# Tuning a minibinder against a DNA repair methyltransferase

The target was methylated-DNA--[protein]-cysteine S-methyltransferase from Actinomycetes: MAQAIGADAERRGEHIYVAPARILAQTERELDEYFRGRRTDFEVPLDPDGTDFQLAVWDYLKTVPYGYTVTYGEISRMVGPGAPAQAVGQAVGHNKIAIIIPCHRVLGAGGKLTGYAGGLDRKRWLLDREEPKDIRSGRLF

The starting design was a 63-residue helical minibinder: MTEEEKLELFEALFKYYSKDDLAVFIAEDIFNVAVTVVKFSKKEEKELMKEFEEFYKKKKEEQ

Backbone model:
């Protein structure tokens, strides 16, 4: 098997460059682990493009733990004074990396699923998978 | 993105894309990570998707 070409510490411009092959291999591994029930958090480094507001929202989303949810209003209060929940919703909807940046963990008031870039069926799938088993299926331990 | 890296991406996508909708969802996240990390333009992203579609068809015919 060929070694990952981008494993060296080579720097390119203002960002620490990590070769795409290495990140892609990590992405596949972490997603596989997640869906097999062996991973709850993602470590793959991402550098998405976005407005400062979008980046703040996505950075906050990455802190929402597996099995937990937040509301658009809670994100609004945490990422920027005066930002309406609707603006947060638009930023959440612009997230392209829908599993790894966990926008499925964001709910509307009263626990409504409201929207999801990948569709509500996929959002429900992810939420069902992440729901603490001791609540749904009895004792998890 | 090198041709070797592109082939690795396509093999990863193929592993998931040929299955059910959940697997397609996984493949979409893998694809979008590639687009994000490499910083593809929208035109480059479309070209990459077309290349994958051709890879997919060729690989399916070999299976």
């Amino acid at each position: 098997m060929a070694q990952a070409i981008g494993a060296d510490a080579e720097r390119r411009g203002e960002h620490i460059y990590v070769a795409p092959a290495r990140i892609l291999a990590q992405t596949e591994r972490e997603l596989d682990e997640y869906f097999r029930g062996r991973r709850t958090d993602f470590e793959v480094p991402l550098d998405p493009d976005g407005t400062d507001f979008q980046l703040a929202v996505w950075d906050y989303l990455k802190t929402v733990p597996y099995g937990y949810t937040v509301t658009y209003g809670e994100i609004s209060r945490m990422v920027g004074p005066g930002a309406p929940a609707q603006a947060v919703g638009q930023a959440v909807g612009h997230n392209k990396i829908a599993i790894i940046i966990p926008c499925h963990r964001v709910l509307g008031a009263g626990g409504k699923l409201t929207g999801y870039a990948g569709g509500l069926d996929r959002k429900r799938w992810l939420l069902d998978r992440e729901e603490p088993k001791d609540i749904r299926s009895g004792r998890l331990f | 993105m090198t041709e070797e890296e592109k082939l690795e991406l396509f093999e990863a996508l193929f592993k998931y894309y040929s299955k059910d909708d959940l697997a397609v969802f996984i493949a979409e996240d893998i694809f979008n990570v590639a687009v994000t990390v490499v910083k593809f333009s929208k035109k480059e992203e479309k070209e990459l998707m077309k290349e994958f579609e051709e890879f997919y068809k060729k690989k399916k015919e070999e299976q």

The site was a largely hydrophobic surface formed by the target's helical residues I23, L24, L31, F35, W125 and L126 and its K96–I100 loop. Target E28, D47, D49, K96 and R122 supplied charges. The binder laid helix 2 across this surface, with further contacts from helix 1, helix 3 and the connecting loops. All structures and binding outcomes here were computed, not measured.

## Round 1: E4K/F25L/V37K

Binder E4, in helix 1, had no stable partner. In helix 2, F25 lay against target A98, I99, Y116, R122 and L126, and binder V37 met target I23. E4K/F25L/V37K was expected to weaken binding greatly, so the starting design remained the running best.

No reliable bound arrangement emerged. Shrinking a broadly contacting ring and putting a charge beside target I23 were both plausible costs, but they could not be separated.

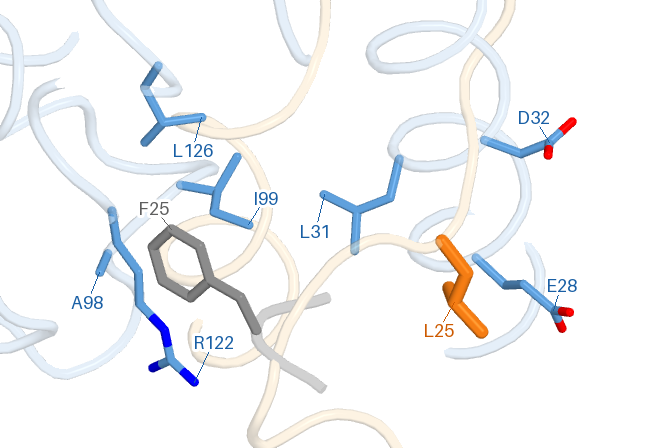
Binder F25L, with the variant laid onto the earlier pose, showing the old side chain in gray, the new in orange and target residues including L31, I99, R122 and L126 in blue. Each close-up shows one of several predicted models, with close polar atoms joined by dashes; the text counts only contacts that most of the models share.

## Round 2: E8K

Binder E8, in helix 1, only grazed target A21. Predicted binding with E8K held, and the mutation was not kept.

The lysine found no lasting partner, suggesting that this position was too peripheral for a charge reversal to matter.

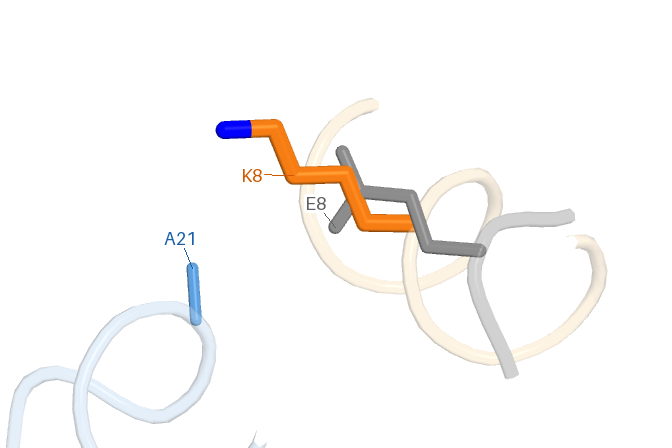
Binder E8K beside target A21.

## Round 3: E45Y

Binder E45, in helix 3, formed a salt bridge with target K96. The E45Y variant's predicted affinity sank far below that of the running best.

The binder could not be placed with confidence. Losing the ion pair or accommodating a bulky ring might have been responsible, but there were no contacts to decide between them.

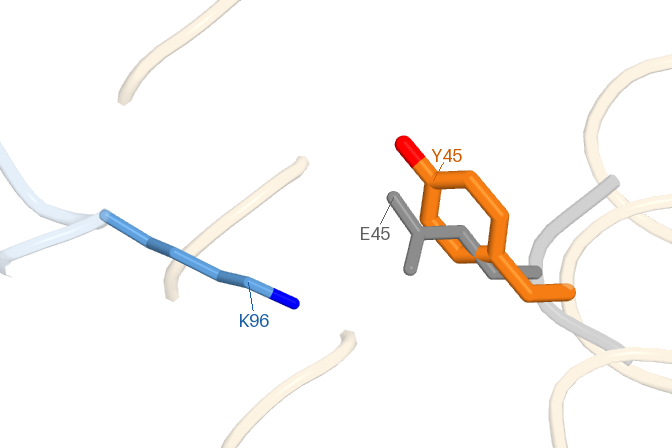
Binder E45Y near target K96, with the variant laid onto the earlier pose.

## Round 4: E5M/L9F

In binder helix 1, E5 rested on target P20 and A21, and binder L9 on target L24. E5M/L9F was expected to weaken binding sharply and was dropped.

The modelled complex was uncertain. A rigid phenyl ring may have crowded target L24, although removing the binder's glutamate could also have contributed.

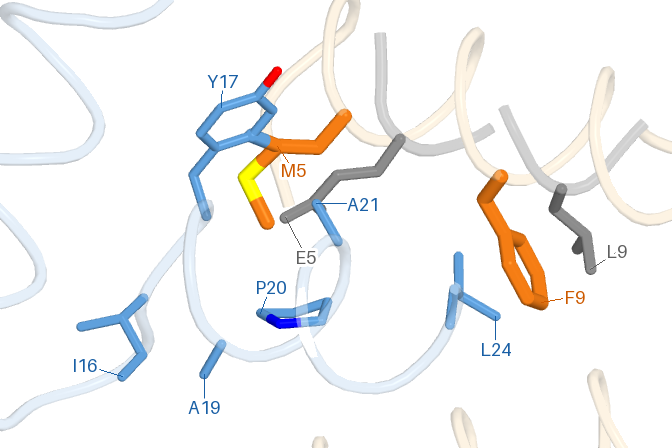
Binder E5M/L9F with target Y17, P20, A21 and L24.

## Round 5: E4K/L9K/F25L

Binder E4 had no regular contact, L9 touched target L24, and binder F25 reached from target A98 and I99 to Y116, R122 and L126. Computed binding with E4K/L9K/F25L worsened greatly.

Again there was no trustworthy placement. Lysine seemed a poor partner for target L24, but E4K and F25L were shared with round 1, so blame remained open.

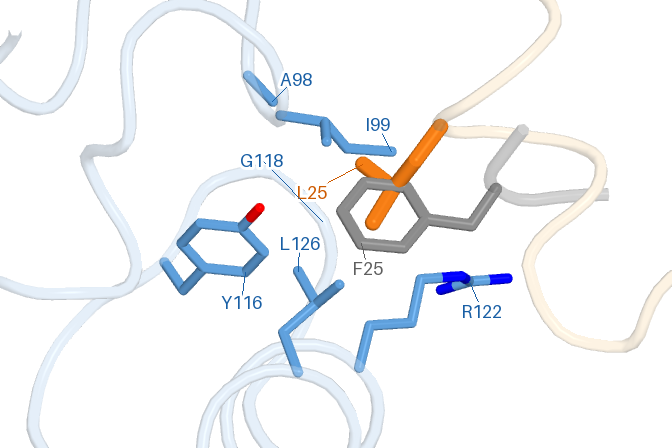
Binder F25L with target A98, I99, Y116, R122 and L126.

## Round 6: A12V/V37M

Binder A12, in helix 1, brushed target E28, while binder V37 contacted target I23. The A12V/V37M variant's predicted affinity rose above that of the starting design, making it the running best.

V12 still only skimmed target E28, but M37 reached target V18 as well as I23. Binder E5, A34 and T36 lost packing against target A21, L24 and I97, respectively. Methionine's longer, flexible nonpolar chain offered a plausible explanation, though neither mutation was tested alone.

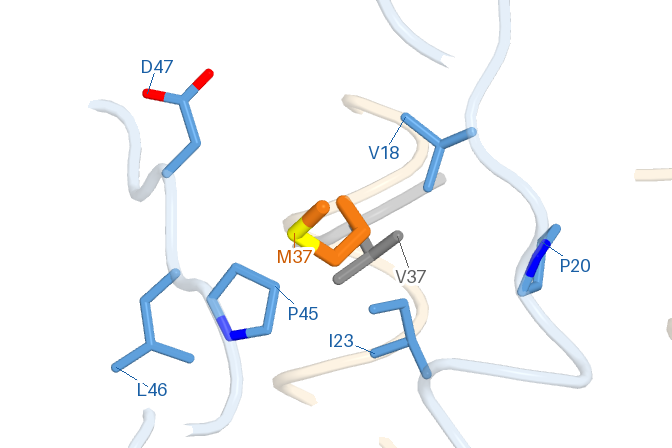
Binder V37M with target V18, I23, P45, L46 and D47.

## Round 7: E5D

Binder E5 now leaned on target P20 alone. E5D was expected to leave binding about as it was, and the running best stayed unchanged.

Aspartate kept both the charge and the proline contact, so glutamate's extra methylene appeared dispensable.

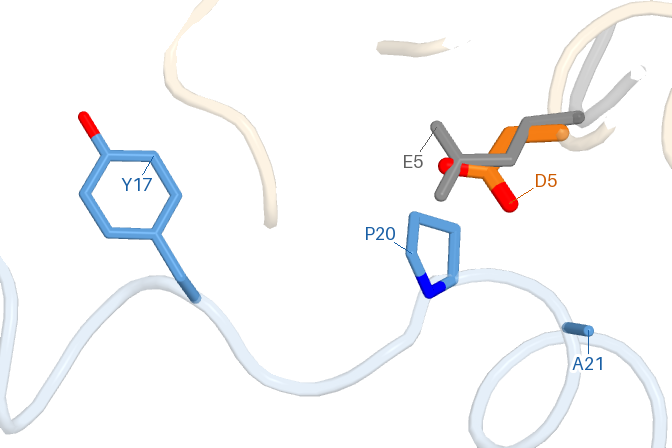
Binder E5D with target Y17, P20 and A21.

## Round 8: F25M/K39H

Binder F25 contacted target A98, I99, Y116, R122, W125 and L126. Binder K39, in the loop after helix 2, paired with target D47 and D49 and hydrogen-bonded to the D47 backbone. Modelled binding with F25M/K39H held, and neither mutation was adopted.

M25 retained target I99, R122, W125 and L126, while H39 hydrogen-bonded to target H15, D47 and D49. Binder D21 lost its salt bridge to target R122. A long hydrophobic chain apparently could stand in for the ring, and hydrogen bonds for ion pairs, although opposing effects might have cancelled.

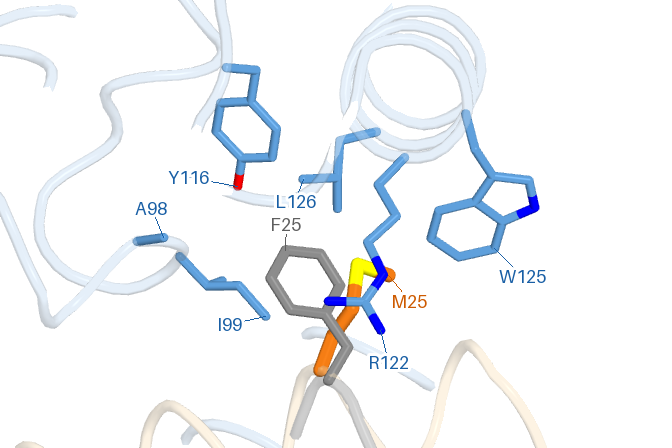
Binder F25M with target I99, Y116, R122, W125 and L126.

## Round 9: L22M/F25K/I30V

In binder helix 2, L22 touched target F35 and W125, F25 filled the patch around target I99 and R122, and I30 met target E28 and L31. The L22M/F25K/I30V variant's computed affinity fell far below that of the running best.

M22 added target R122 to its contacts, and V30 shifted to target T27. K25 kept only target R122, bringing two positive charges together, and binder D29 lost part of its grip on the target's A98–I100 stretch. The lysine was the likeliest cause, since it traded hydrophobic packing for repulsion, but it was not isolated.

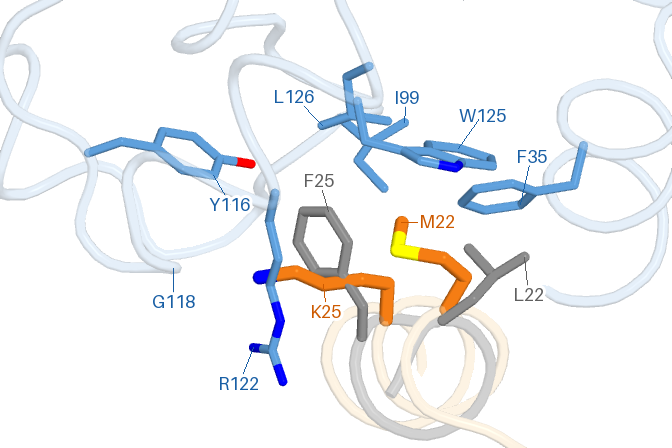
Binder L22M/F25K with target F35, I99, R122 and W125.

## Round 10: T36G

Binder T36, late in helix 2, sat against target P48. T36G was expected to weaken binding severely.

Glycine made only a glancing contact with target D47. Binder D29 also lost packing against target A98, and binder K39 its salt bridge to target D49. Removing the side chain and adding backbone flexibility probably loosened this end of the helix.

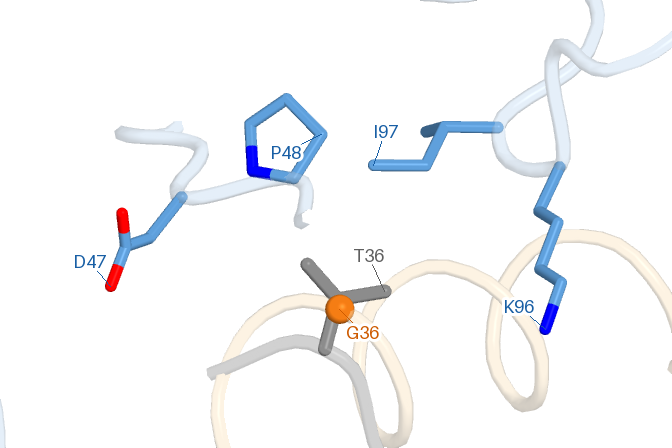
Binder T36G with target D47, P48, K96 and I97.

## Round 11: K15D/E28D

Binder K15, in helix 1, formed a salt bridge with target E28. The binder's own E28, in helix 2, paired with target R122. Predicted binding with K15D/E28D worsened drastically.

No dependable complex was obtained. K15D presumably turned attraction into repulsion, while the shorter D28 may have struggled to reach the arginine.

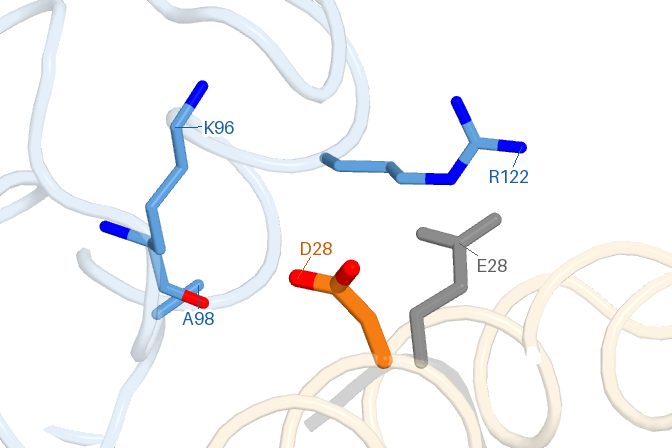
Binder E28D with target K96, A98 and R122.

## Round 12: D21A/I26T

Binder D21, in the loop before helix 2, paired with target R122, and binder I26 nestled against target L31 and F35. The D21A/I26T variant's modelled affinity dropped far below that of the running best.

Its position on the target was unresolved. A smaller, polar threonine would suit those hydrophobic partners poorly. The D21 bridge had disappeared without a net penalty in round 8, which cast suspicion on I26T without proving it responsible.

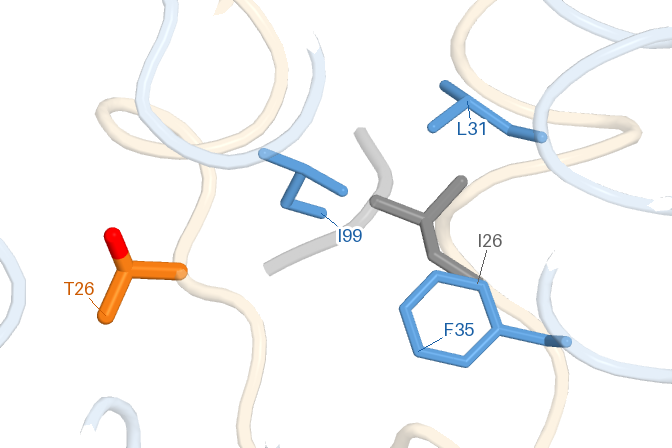
Binder I26T with target L31, F35 and I99, with the variant laid onto the earlier pose.

## Round 13: D29L/I30V

Binder D29, midway along helix 2, lay against target I97–I99 and hydrogen-bonded to the backbone of A98, I99 and I100. Binder I30 touched target E28 and L31. D29L/I30V was expected to weaken binding greatly.

L29 contacted target L31, A98 and I99 without the hydrogen bonds, and V30 scarcely reached target L24. Binder D21, F25 and I26 lost contacts too. A carboxylate can accept hydrogen bonds from successive backbone amides and leucine cannot, which probably mattered, though I30V may have shared the cost.

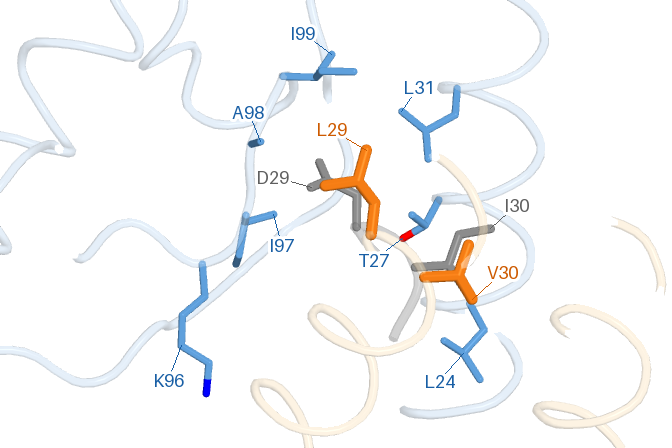
Binder D29L/I30V with target L24, L31, I97, A98 and I99.

## Round 14: L22M

Binder L22 lay against the rings of target F35 and W125. Computed binding with L22M held, and the running best kept its leucine.

Methionine retained target W125 and exchanged F35 for R122, apparently an even trade between similarly sized nonpolar side chains.

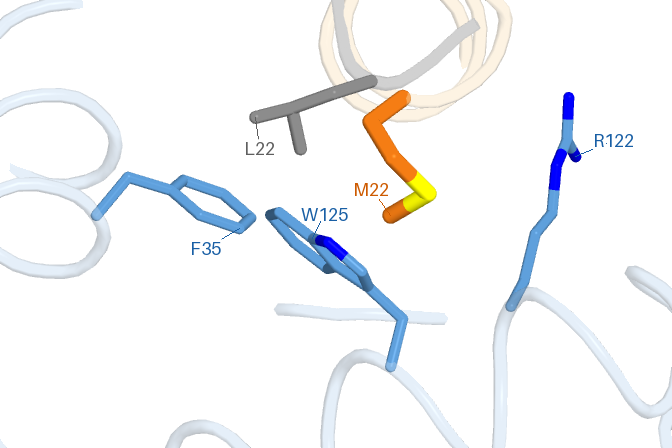
Binder L22M with target F35, R122 and W125.

## Round 15: A34V

Binder A34, in helix 2, was only just in contact with target L24. The A34V variant's predicted affinity rose above that of the running best, and the mutation joined A12V/V37M.

Valine packed properly against target L24. Binder V12 also settled onto target L24 and E28, and binder M1 onto target P20. The added methyl groups probably filled a gap and helped seat helix 1.

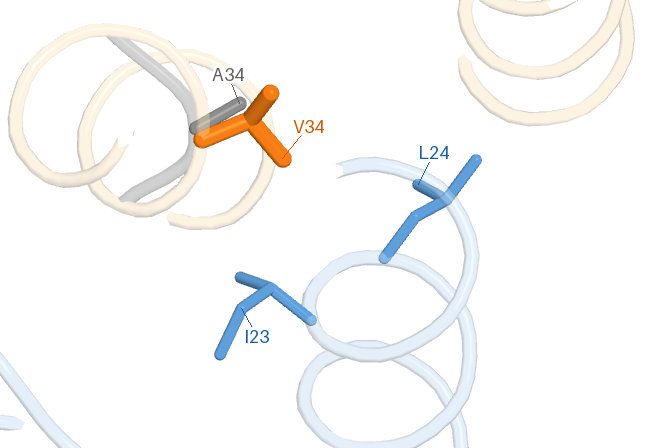
Binder A34V with target I23 and L24.

## Round 16: L9V/Y16F/M37L

In binder helix 1, L9 contacted target L24, and Y16 both touched and hydrogen-bonded to target E28. Binder M37 by now lay against target I23, P45, L46 and D47. L9V/Y16F/M37L was expected to weaken binding sharply and was discarded.

V9 nearly lost target L24, F16 kept its packing without the hydrogen bond, and binder D21 lost its bridge to target R122. L37 preserved methionine's partners and added target V18. The helix 1 mutations therefore looked the more likely causes.

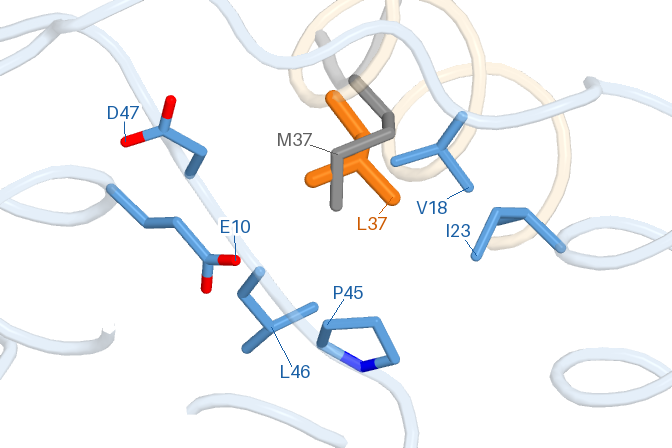
Binder M37L with target V18, I23, P45, L46 and D47.

## Round 17: E5D/L22M/V24P

Binder E5 touched target P20, and binder L22 met target F35 and W125. Binder V24, early in helix 2, grazed target R122. Predicted binding with E5D/L22M/V24P improved, and all three mutations were kept.

D5 stayed on target P20, M22 spread across target F35, R122, W125 and L126, and P24 had no persistent contact. Binder F25 exchanged target L126 for G118, and binder V38 gained target Y17. Against this, binder D21 and E28 lost their salt bridges to target R122, and binder E45 approached the like-charged target D49.

E5D and L22M had each been neutral on an earlier running best. Proline, often tolerated in a helix's first turn, may have stiffened or repositioned helix 2, but V24P was never tried alone.

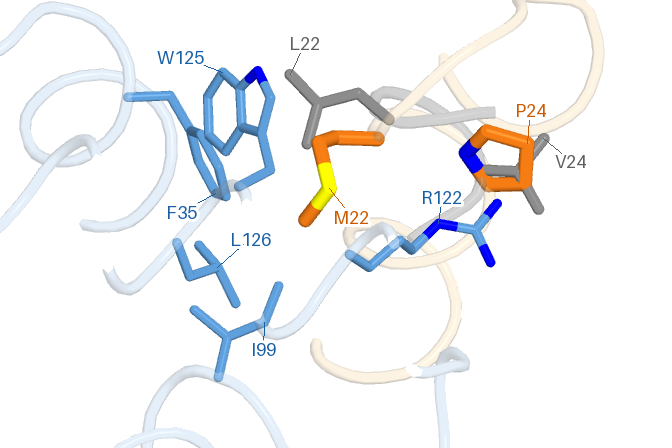
Binder L22M/V24P with target F35, I99, R122, W125 and L126.

## The final design and what the target wants

The best design overall carried E5D/A12V/L22M/V24P/A34V/V37M and was predicted to bind far better than the start, with a confidently modelled interface.

Its sequence was: MTEEDKLELFEVLFKYYSKDDMAPFIAEDIFNVVVTMVKFSKKEEKELMKEFEEFYKKKKEEQ

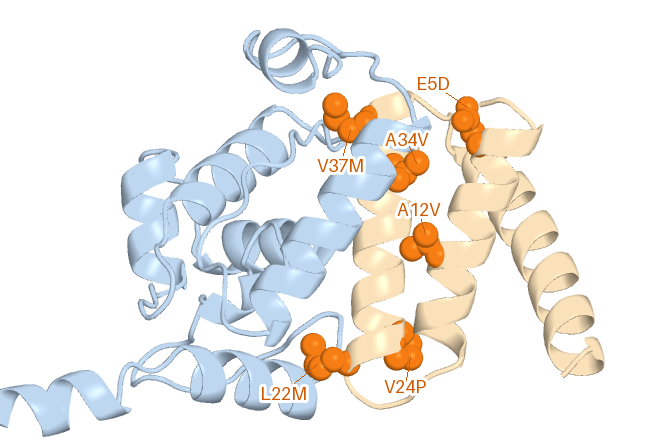
The whole final complex, with the target pale blue, the binder pale orange and the side chains that differ from the start as orange spheres.

The predictions favored a hydrophobic face on binder helix 2 surrounding a polar anchor, D29, which held the backbone of target A98–I100. On one side, they favored leucine or methionine at binder position 22, a large nonpolar residue at 25 (phenylalanine, or methionine alongside K39H), and isoleucine at 26 and 30. On the other, they favored valine over alanine at 34, threonine over glycine at 36, and methionine at 37, which arrived together with V12. Binder N32, V33 and V38 also made contacts but were never varied.

In support, the favored designs kept binder L9 against target L24, binder K15 and Y16 engaged with target E28, and a hydrogen-bond donor at binder position 39 near target D47. Salt bridges to target R122 appeared expendable.

The clearest mutations to avoid were T36G and E45Y, each predicted to be very costly alone. Combined mutations also argued, less directly, against lysine at binder positions 9, 25 or 37, an acid at 15, leucine at 25 or 29, and smaller side chains at 9, 26 or 30.